# Nanobody substitutions against Bacteroidota MotB

Target, the flagellar motor protein MotB from Bacteroidota: MQDTKLLFFFFLTGSMFTLQAQKMNAPSSQADKPIDIIKVYEMVVAEGYESSQIFETLATENFYLSNFEEAKKWFEKLFALNPNPEPLAYYRYAKSLEALKDLEKANQYLALYNSKLNK

Starting binder, a 119-residue nanobody (VHH): QVQLVESGGGLVQAGGSLRLSCGASGTISSLYWVGWYRQASGKQRELVASITFHGFTYYADSVKGRFTISRDNAKNTVYLQMNSLKPEDTAVYYCKAAVPRDGIEYDYWGQGTQVTVSS

The starting nanobody sat on a largely helical surface of MotB. Its CDR2 met target residues D36, I37, I38, E61 and L65, its CDR1 lay against T60 and Y64, and its CDR3 reached Y64, R92, Y113 and L117. Numbering runs sequentially along each chain rather than following an antibody scheme.

All structures and all effects on binding were computed, not measured. Each mutant was built from and compared with the incumbent, the best design up to that point.

## G103->E

In CDR3, G103 made a backbone hydrogen bond to the target's Y113. With G103->E, the binder appeared in the model to bind far less tightly. No reliable pose emerged, so the cause was uncertain, though a charged side chain may have been hard to fit where glycine had been.

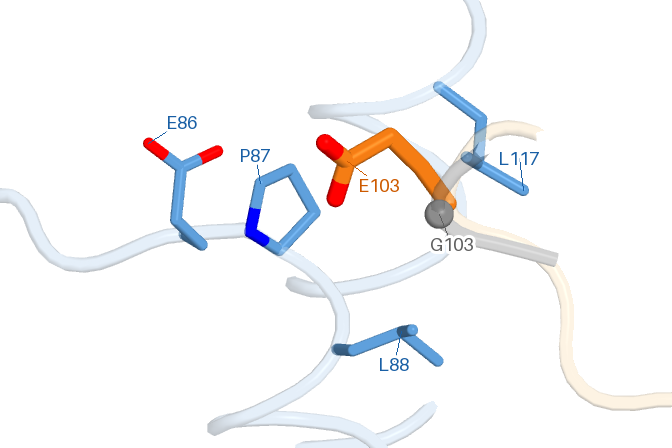
G103->E, with the old side chain in gray, the new one in orange and target residues E86, P87, L88 and L117 in blue. Only one of the repeated predictions is pictured each time, with dashes for its possible hydrogen bonds; the text goes by what most predictions agree on, which may be fewer bonds.

## Y58->F

The binder's Y58, in CDR2, had no consistent contact with MotB. Per the model, Y58->F probably lowered affinity sharply. The mutant could not be placed with confidence, and the contacts did not explain why losing one hydroxyl mattered.

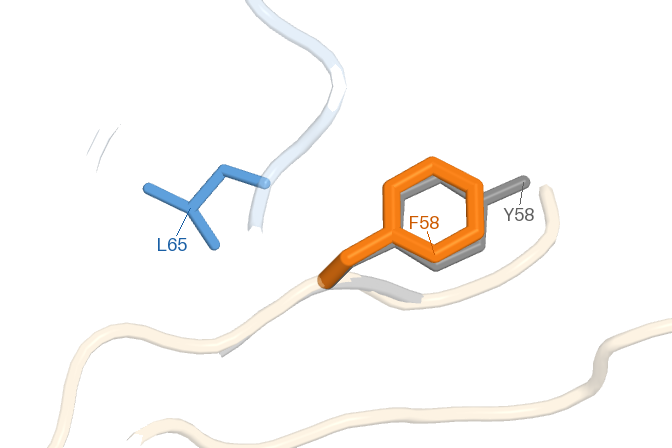
Y58->F laid onto the earlier pose, with target L65.

## H54->F

H54 in CDR2 rested against the target's I37 and E61. Versus the incumbent, the H54->F mutant was predicted to be much the weaker binder. Its pose was unresolved, but phenylalanine may be a poorer neighbor than polar histidine for an acidic side chain.

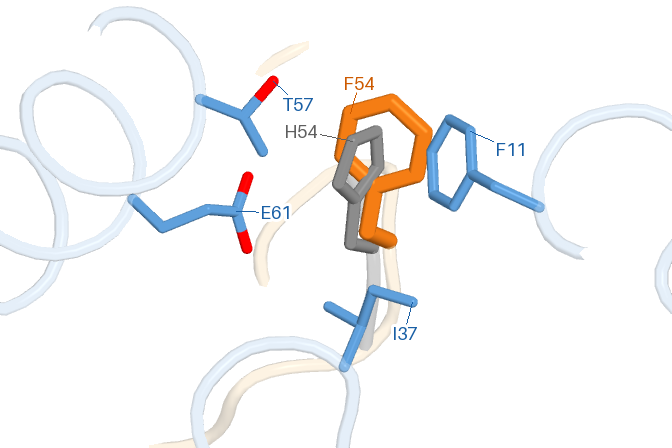
H54->F laid onto the earlier pose, with target F11, I37, T57 and E61.

## F56->S/G103->E

F56 in CDR2 covered the target's D36, I37, I38 and L65, while G103 bonded to Y113 through its backbone. The binder bearing both substitutions was predicted to stick far better, and it became the incumbent.

S56 kept the L65 contact and hydrogen-bonded to the target's E61. E103 retained the Y113 bond, lay against P87 and bonded to the backbone of L88, despite the nearby like charge of target E86. The binder's Y32 lost touch with T60. Since G103->E alone had fared badly, the small, polar serine may have allowed a fit in which the glutamate became useful. F56->S was never tried alone, so the gain belonged to the pair.

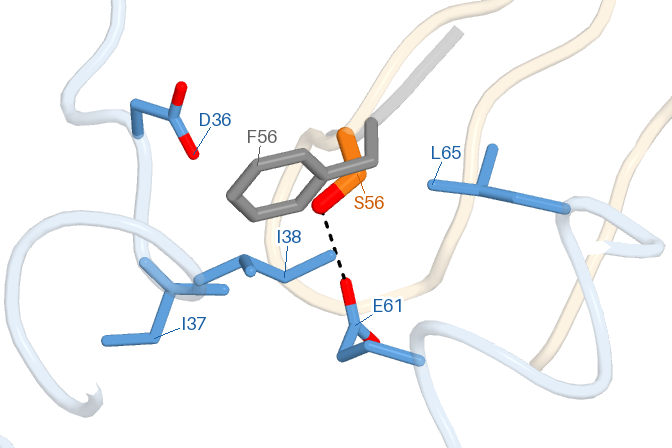
F56->S, with target D36, I37, I38, E61 and L65.

## P100->V

P100 in CDR3 only grazed the target's L88 and R92. The P100->V mutant looked like a better binder in the model and took over as incumbent, carrying S56 and E103 forward.

V100 settled against L88, and the binder's Y32 regained T60, although its E105 lost a salt bridge to R92. Better hydrophobic contact with the leucine, perhaps helped by a less constrained backbone, probably outweighed that loss.

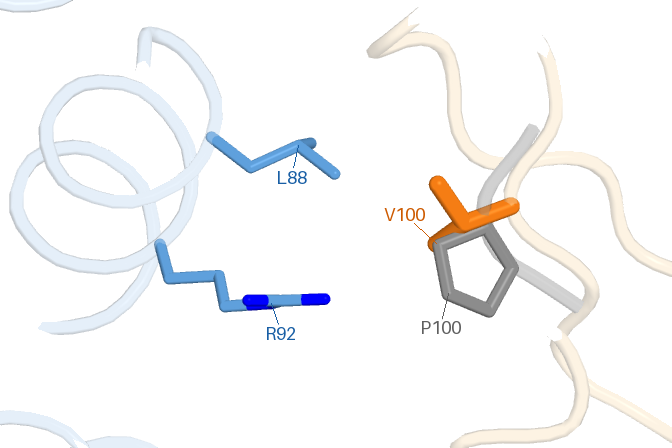
P100->V, with target L88 and R92.

## H54->F in the S56/V100/E103 background

Here H54 touched the target's I37, T57 and E61, and its backbone hydrogen-bonded to E61. With H54->F, the binder appeared to bind far less tightly in the prediction. F54 made the same contacts, but the pose shifted. The contacts therefore offered no explanation, though the larger, nonpolar ring may have seated differently.

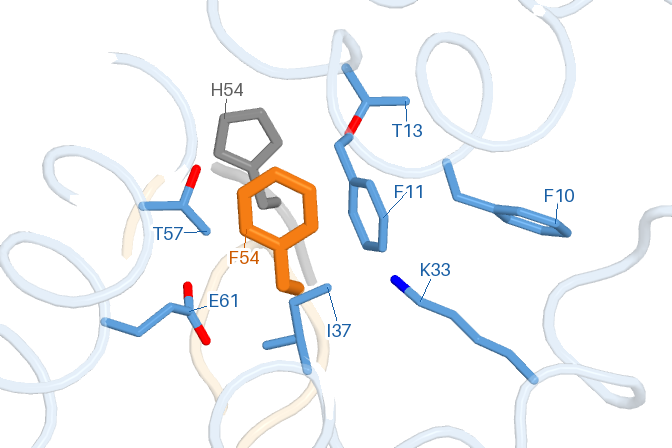
H54->F, with target residues including I37, T57 and E61.

## T52->Y/V100->E

T52 in CDR2 hydrogen-bonded to the target's E61 and packed against E61 and L65, while V100 rested on L88. Per the model, T52->Y/V100->E probably cut affinity severely. There was no trustworthy pose. Tyrosine could have crowded the threonine's site, and glutamate would put charge against a leucine, but the two effects were not separated.

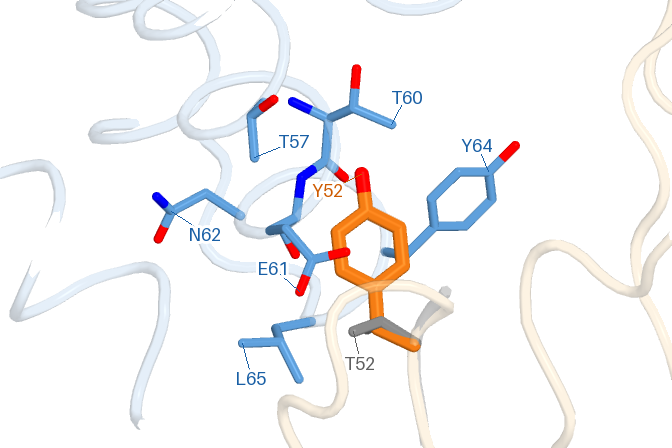
T52->Y laid onto the earlier pose, with target residues including E61, Y64 and L65.

## H54->F/I104->R

H54 lay against the target's I37, T57 and E61, and I104 in CDR3 just brushed Y113 and L117. Versus the incumbent, this mutant was probably the weaker binder, according to the model.

F54 kept the histidine's contacts and R104 leaned on L117, while the binder's E103 lost its bond to the L88 backbone. H54->F was the likelier cause, given its earlier results, although the drop was smaller this time.

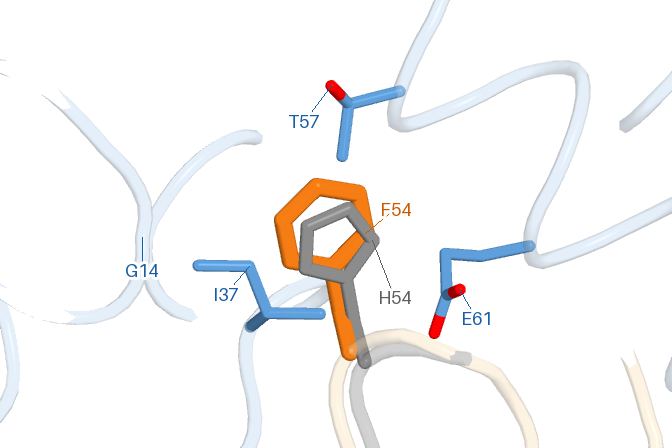
H54->F, with target G14, I37, T57 and E61.

## S56->D

The binder's S56 hydrogen-bonded to the target's E61 and touched L65. The binder bearing S56->D was predicted to stick far worse than the incumbent. No dependable pose was found. Aspartate would replace a hydrogen-bond donor with a negative charge near target E61 and D36, making repulsion a plausible cause.

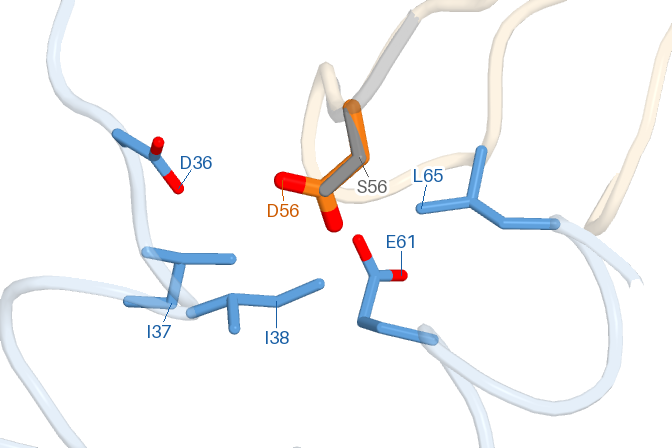
S56->D laid onto the earlier pose, with target D36, I37, I38, E61 and L65.

## W33->L/E105->P

W33 in CDR1 and E105 in CDR3 both packed against the target's Y64 and hydrogen-bonded to it, W33 to its backbone. The W33->L/E105->P mutant looked like a far worse binder in the model. Its placement was uncertain. Neither new side chain can hydrogen-bond, and proline could also distort the loop, so either or both may have weakened the hold on Y64.

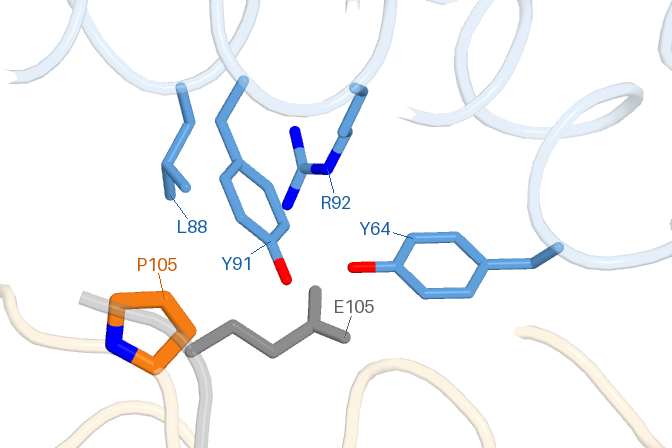
E105->P laid onto the earlier pose, with target Y64, L88, Y91 and R92.

## I104->R

The binder's I104 made only glancing contact with the target's Y113 and L117. With I104->R, the binder appeared in the model to bind about as tightly, and the incumbent stayed.

R104 packed against L117, while the binder's E103 lost its bond to L88, changes that may have offset each other. This pointed further to F54 as the liability in H54->F/I104->R.

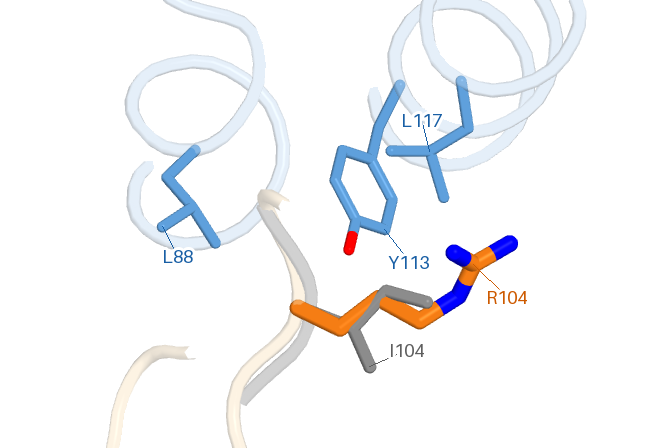
I104->R, with target L88, Y113 and L117.

## W33->D/H54->F

The binder's W33 held the target's Y64, and H54 contacted I37, T57 and E61. Per the model, W33->D/H54->F probably lowered affinity greatly. The mutant had no convincing pose. Aspartate lacks tryptophan's broad ring and hydrogen-bond donor, but H54->F was damaging enough alone that the cost of W33->D remained unknown.

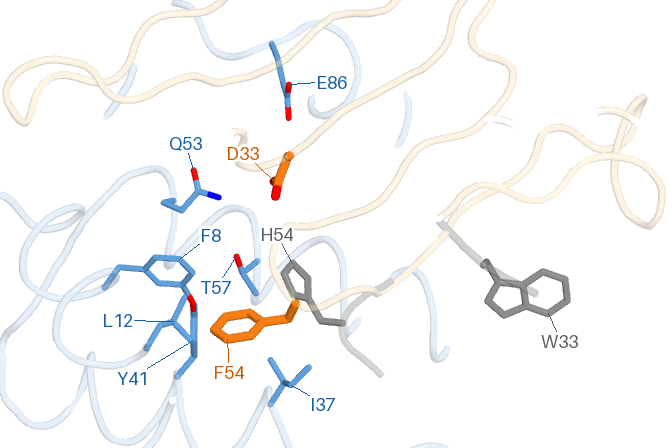
H54->F and W33->D, with target residues including I37, Y41, T57 and E86.

## I28->T

I28 in CDR1 had no lasting contact with MotB. Versus the incumbent, the I28->T mutant was predicted to be about as good a binder, and it was not kept. T28 also stayed off the target, which probably explained why the added polarity mattered little.

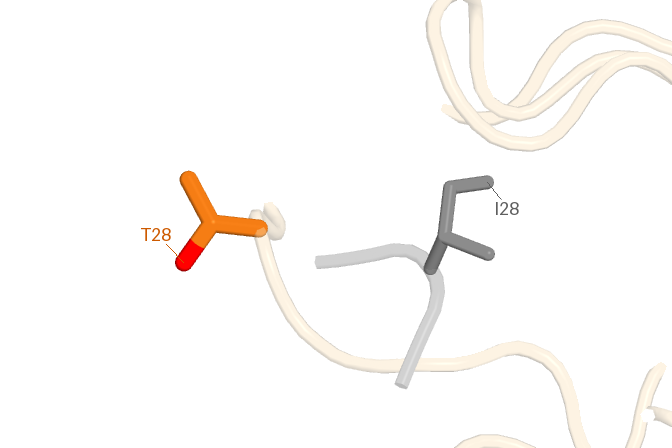
I28->T, with the old binder laid onto the new pose and no target residue close enough to draw.

## E103->D

The binder's E103 sat near the target's E86, touched P87 and hydrogen-bonded to L88 and Y113. The binder bearing E103->D was predicted to stick about as well as the incumbent, which remained in place.

The shorter D103 still lay near E86 and kept P87 and the Y113 bond. The L88 bond disappeared, as did the contact between the binder's Y32 and T60, suggesting that neither was essential.

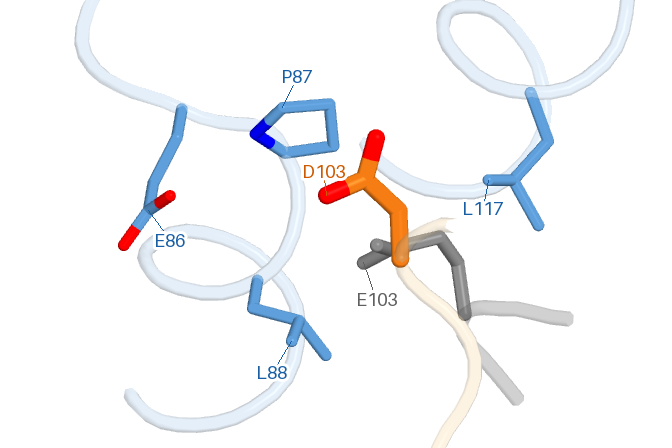
E103->D, with target E86, P87, L88 and L117.

## S56->H

The binder's S56 bonded to the target's E61 and sat against L65. The S56->H mutant looked like a worse binder than the incumbent in the model.

H56 hydrogen-bonded to both D36 and E61 and packed against D36, I38 and L65, but the binder's T52 no longer packed on E61. Despite its extra contacts, the ring may have disturbed the close fit that serine allowed.

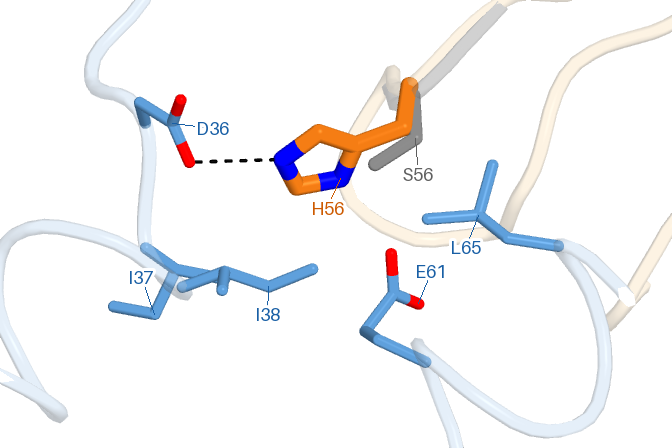
S56->H, with the old binder laid onto the new pose, and target D36, I37, I38, E61 and L65.

## D102->G

D102 in CDR3 scarcely reached the target's L117. With D102->G, predicted binding appeared about as tight as before, and the incumbent was retained. G102 merely skimmed L88, so the aspartate had probably contributed little.

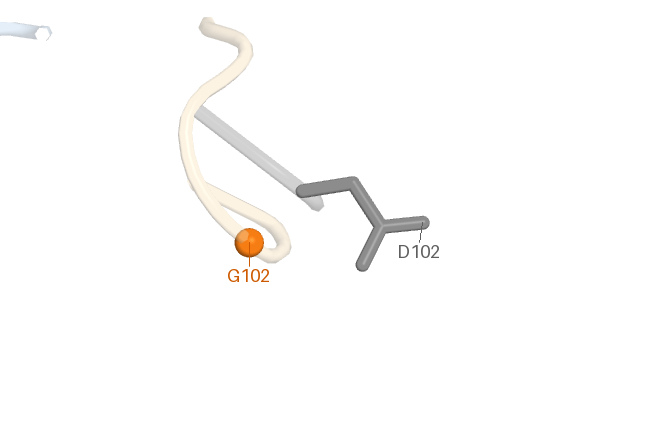
D102->G, with no target residue close enough to draw.

## Y32->H/Y58->F

The binder's Y32 packed against the target's T60, Y64 and R92, while Y58 lightly touched L65. Per the model, Y32->H/Y58->F probably left affinity about unchanged, and neither substitution was adopted.

H32 kept Y64 and hydrogen-bonded to R92, perhaps making up for lost packing. F58 remained marginal to L65. The earlier penalty for Y58->F therefore seemed to depend on the surrounding sequence.

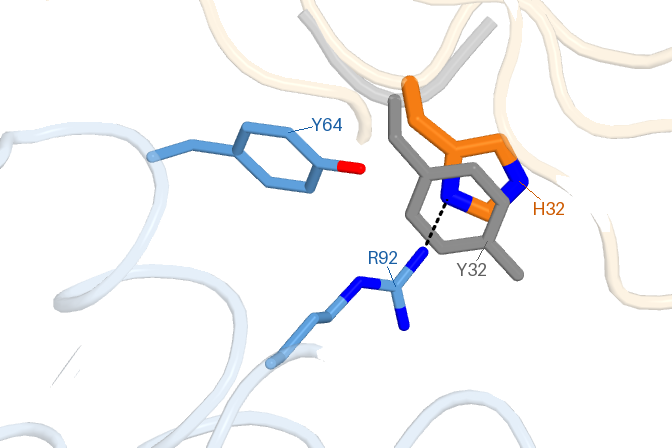
Y32->H, with the old binder laid onto the new pose, and target Y64 and R92.

## T52->M/I104->V

The binder's T52 bonded to the target's E61 and touched L65, while I104 grazed Y113 and L117. Versus the incumbent, this mutant was predicted to be a far weaker binder.

The pose moved, with M52 against Y64 and V104 against L117. The binder gained contacts from Y58 to L65 and A98 to Y64, plus the E105 salt bridge to R92. However, it lost Y32's contact with T60 and the hydrogen bonds from W33 to Y64 and from T52 and H54 to E61. Since position 104 had tolerated arginine, the bulkier methionine, with no hydroxyl, was the likelier cause, though it was not tested alone.

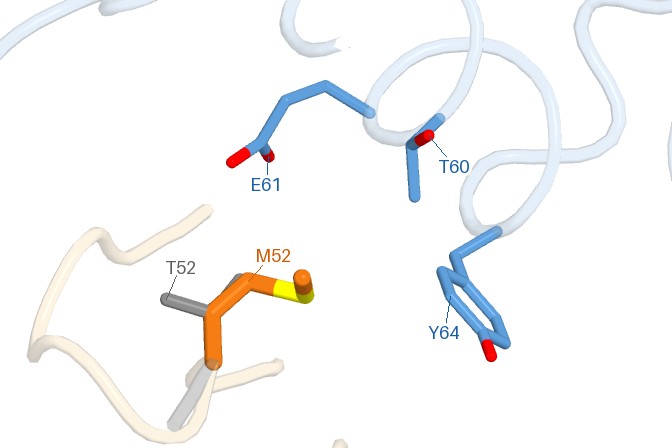
T52->M, with the old binder laid onto the new pose, and target T60, E61 and Y64.

## The best design and what MotB favored

The best design carried F56->S/P100->V/G103->E: QVQLVESGGGLVQAGGSLRLSCGASGTISSLYWVGWYRQASGKQRELVASITFHGSTYYADSVKGRFTISRDNAKNTVYLQMNSLKPEDTAVYYCKAAVVRDEIEYDYWGQGTQVTVSS

It was predicted to bind far better than the starting nanobody, with moderate confidence in the modelled interface.

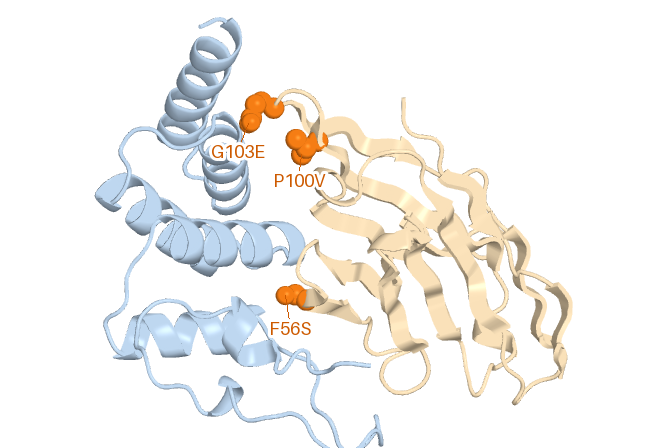
The final complex, with MotB in pale blue, the binder in pale orange and the changed side chains as orange spheres.

The predictions favored compact, polar CDR2 residues around the target's E61: hydroxyl donors at binder positions 52 and 56, and histidine at 54. The target's Y64 was held by the binder's W33 and E105, with Y32 or H32 alongside. In CDR3, hydrophobic V100 suited target L88, and either glutamate or aspartate served at 103, beside P87 and Y113, in designs carrying S56. Binder positions 28, 102 and 104 tolerated the single substitutions tried.

The predictions argued against phenylalanine at 54, against aspartate or histidine in place of S56, and against E103 while F56 remained. Bulky replacements for T52, charge at 100 and loss of W33 or E105 also looked unfavorable, though only in paired substitutions. Overall, preserving the fit around the target's E61 and Y64 seemed to matter more than adding contacts.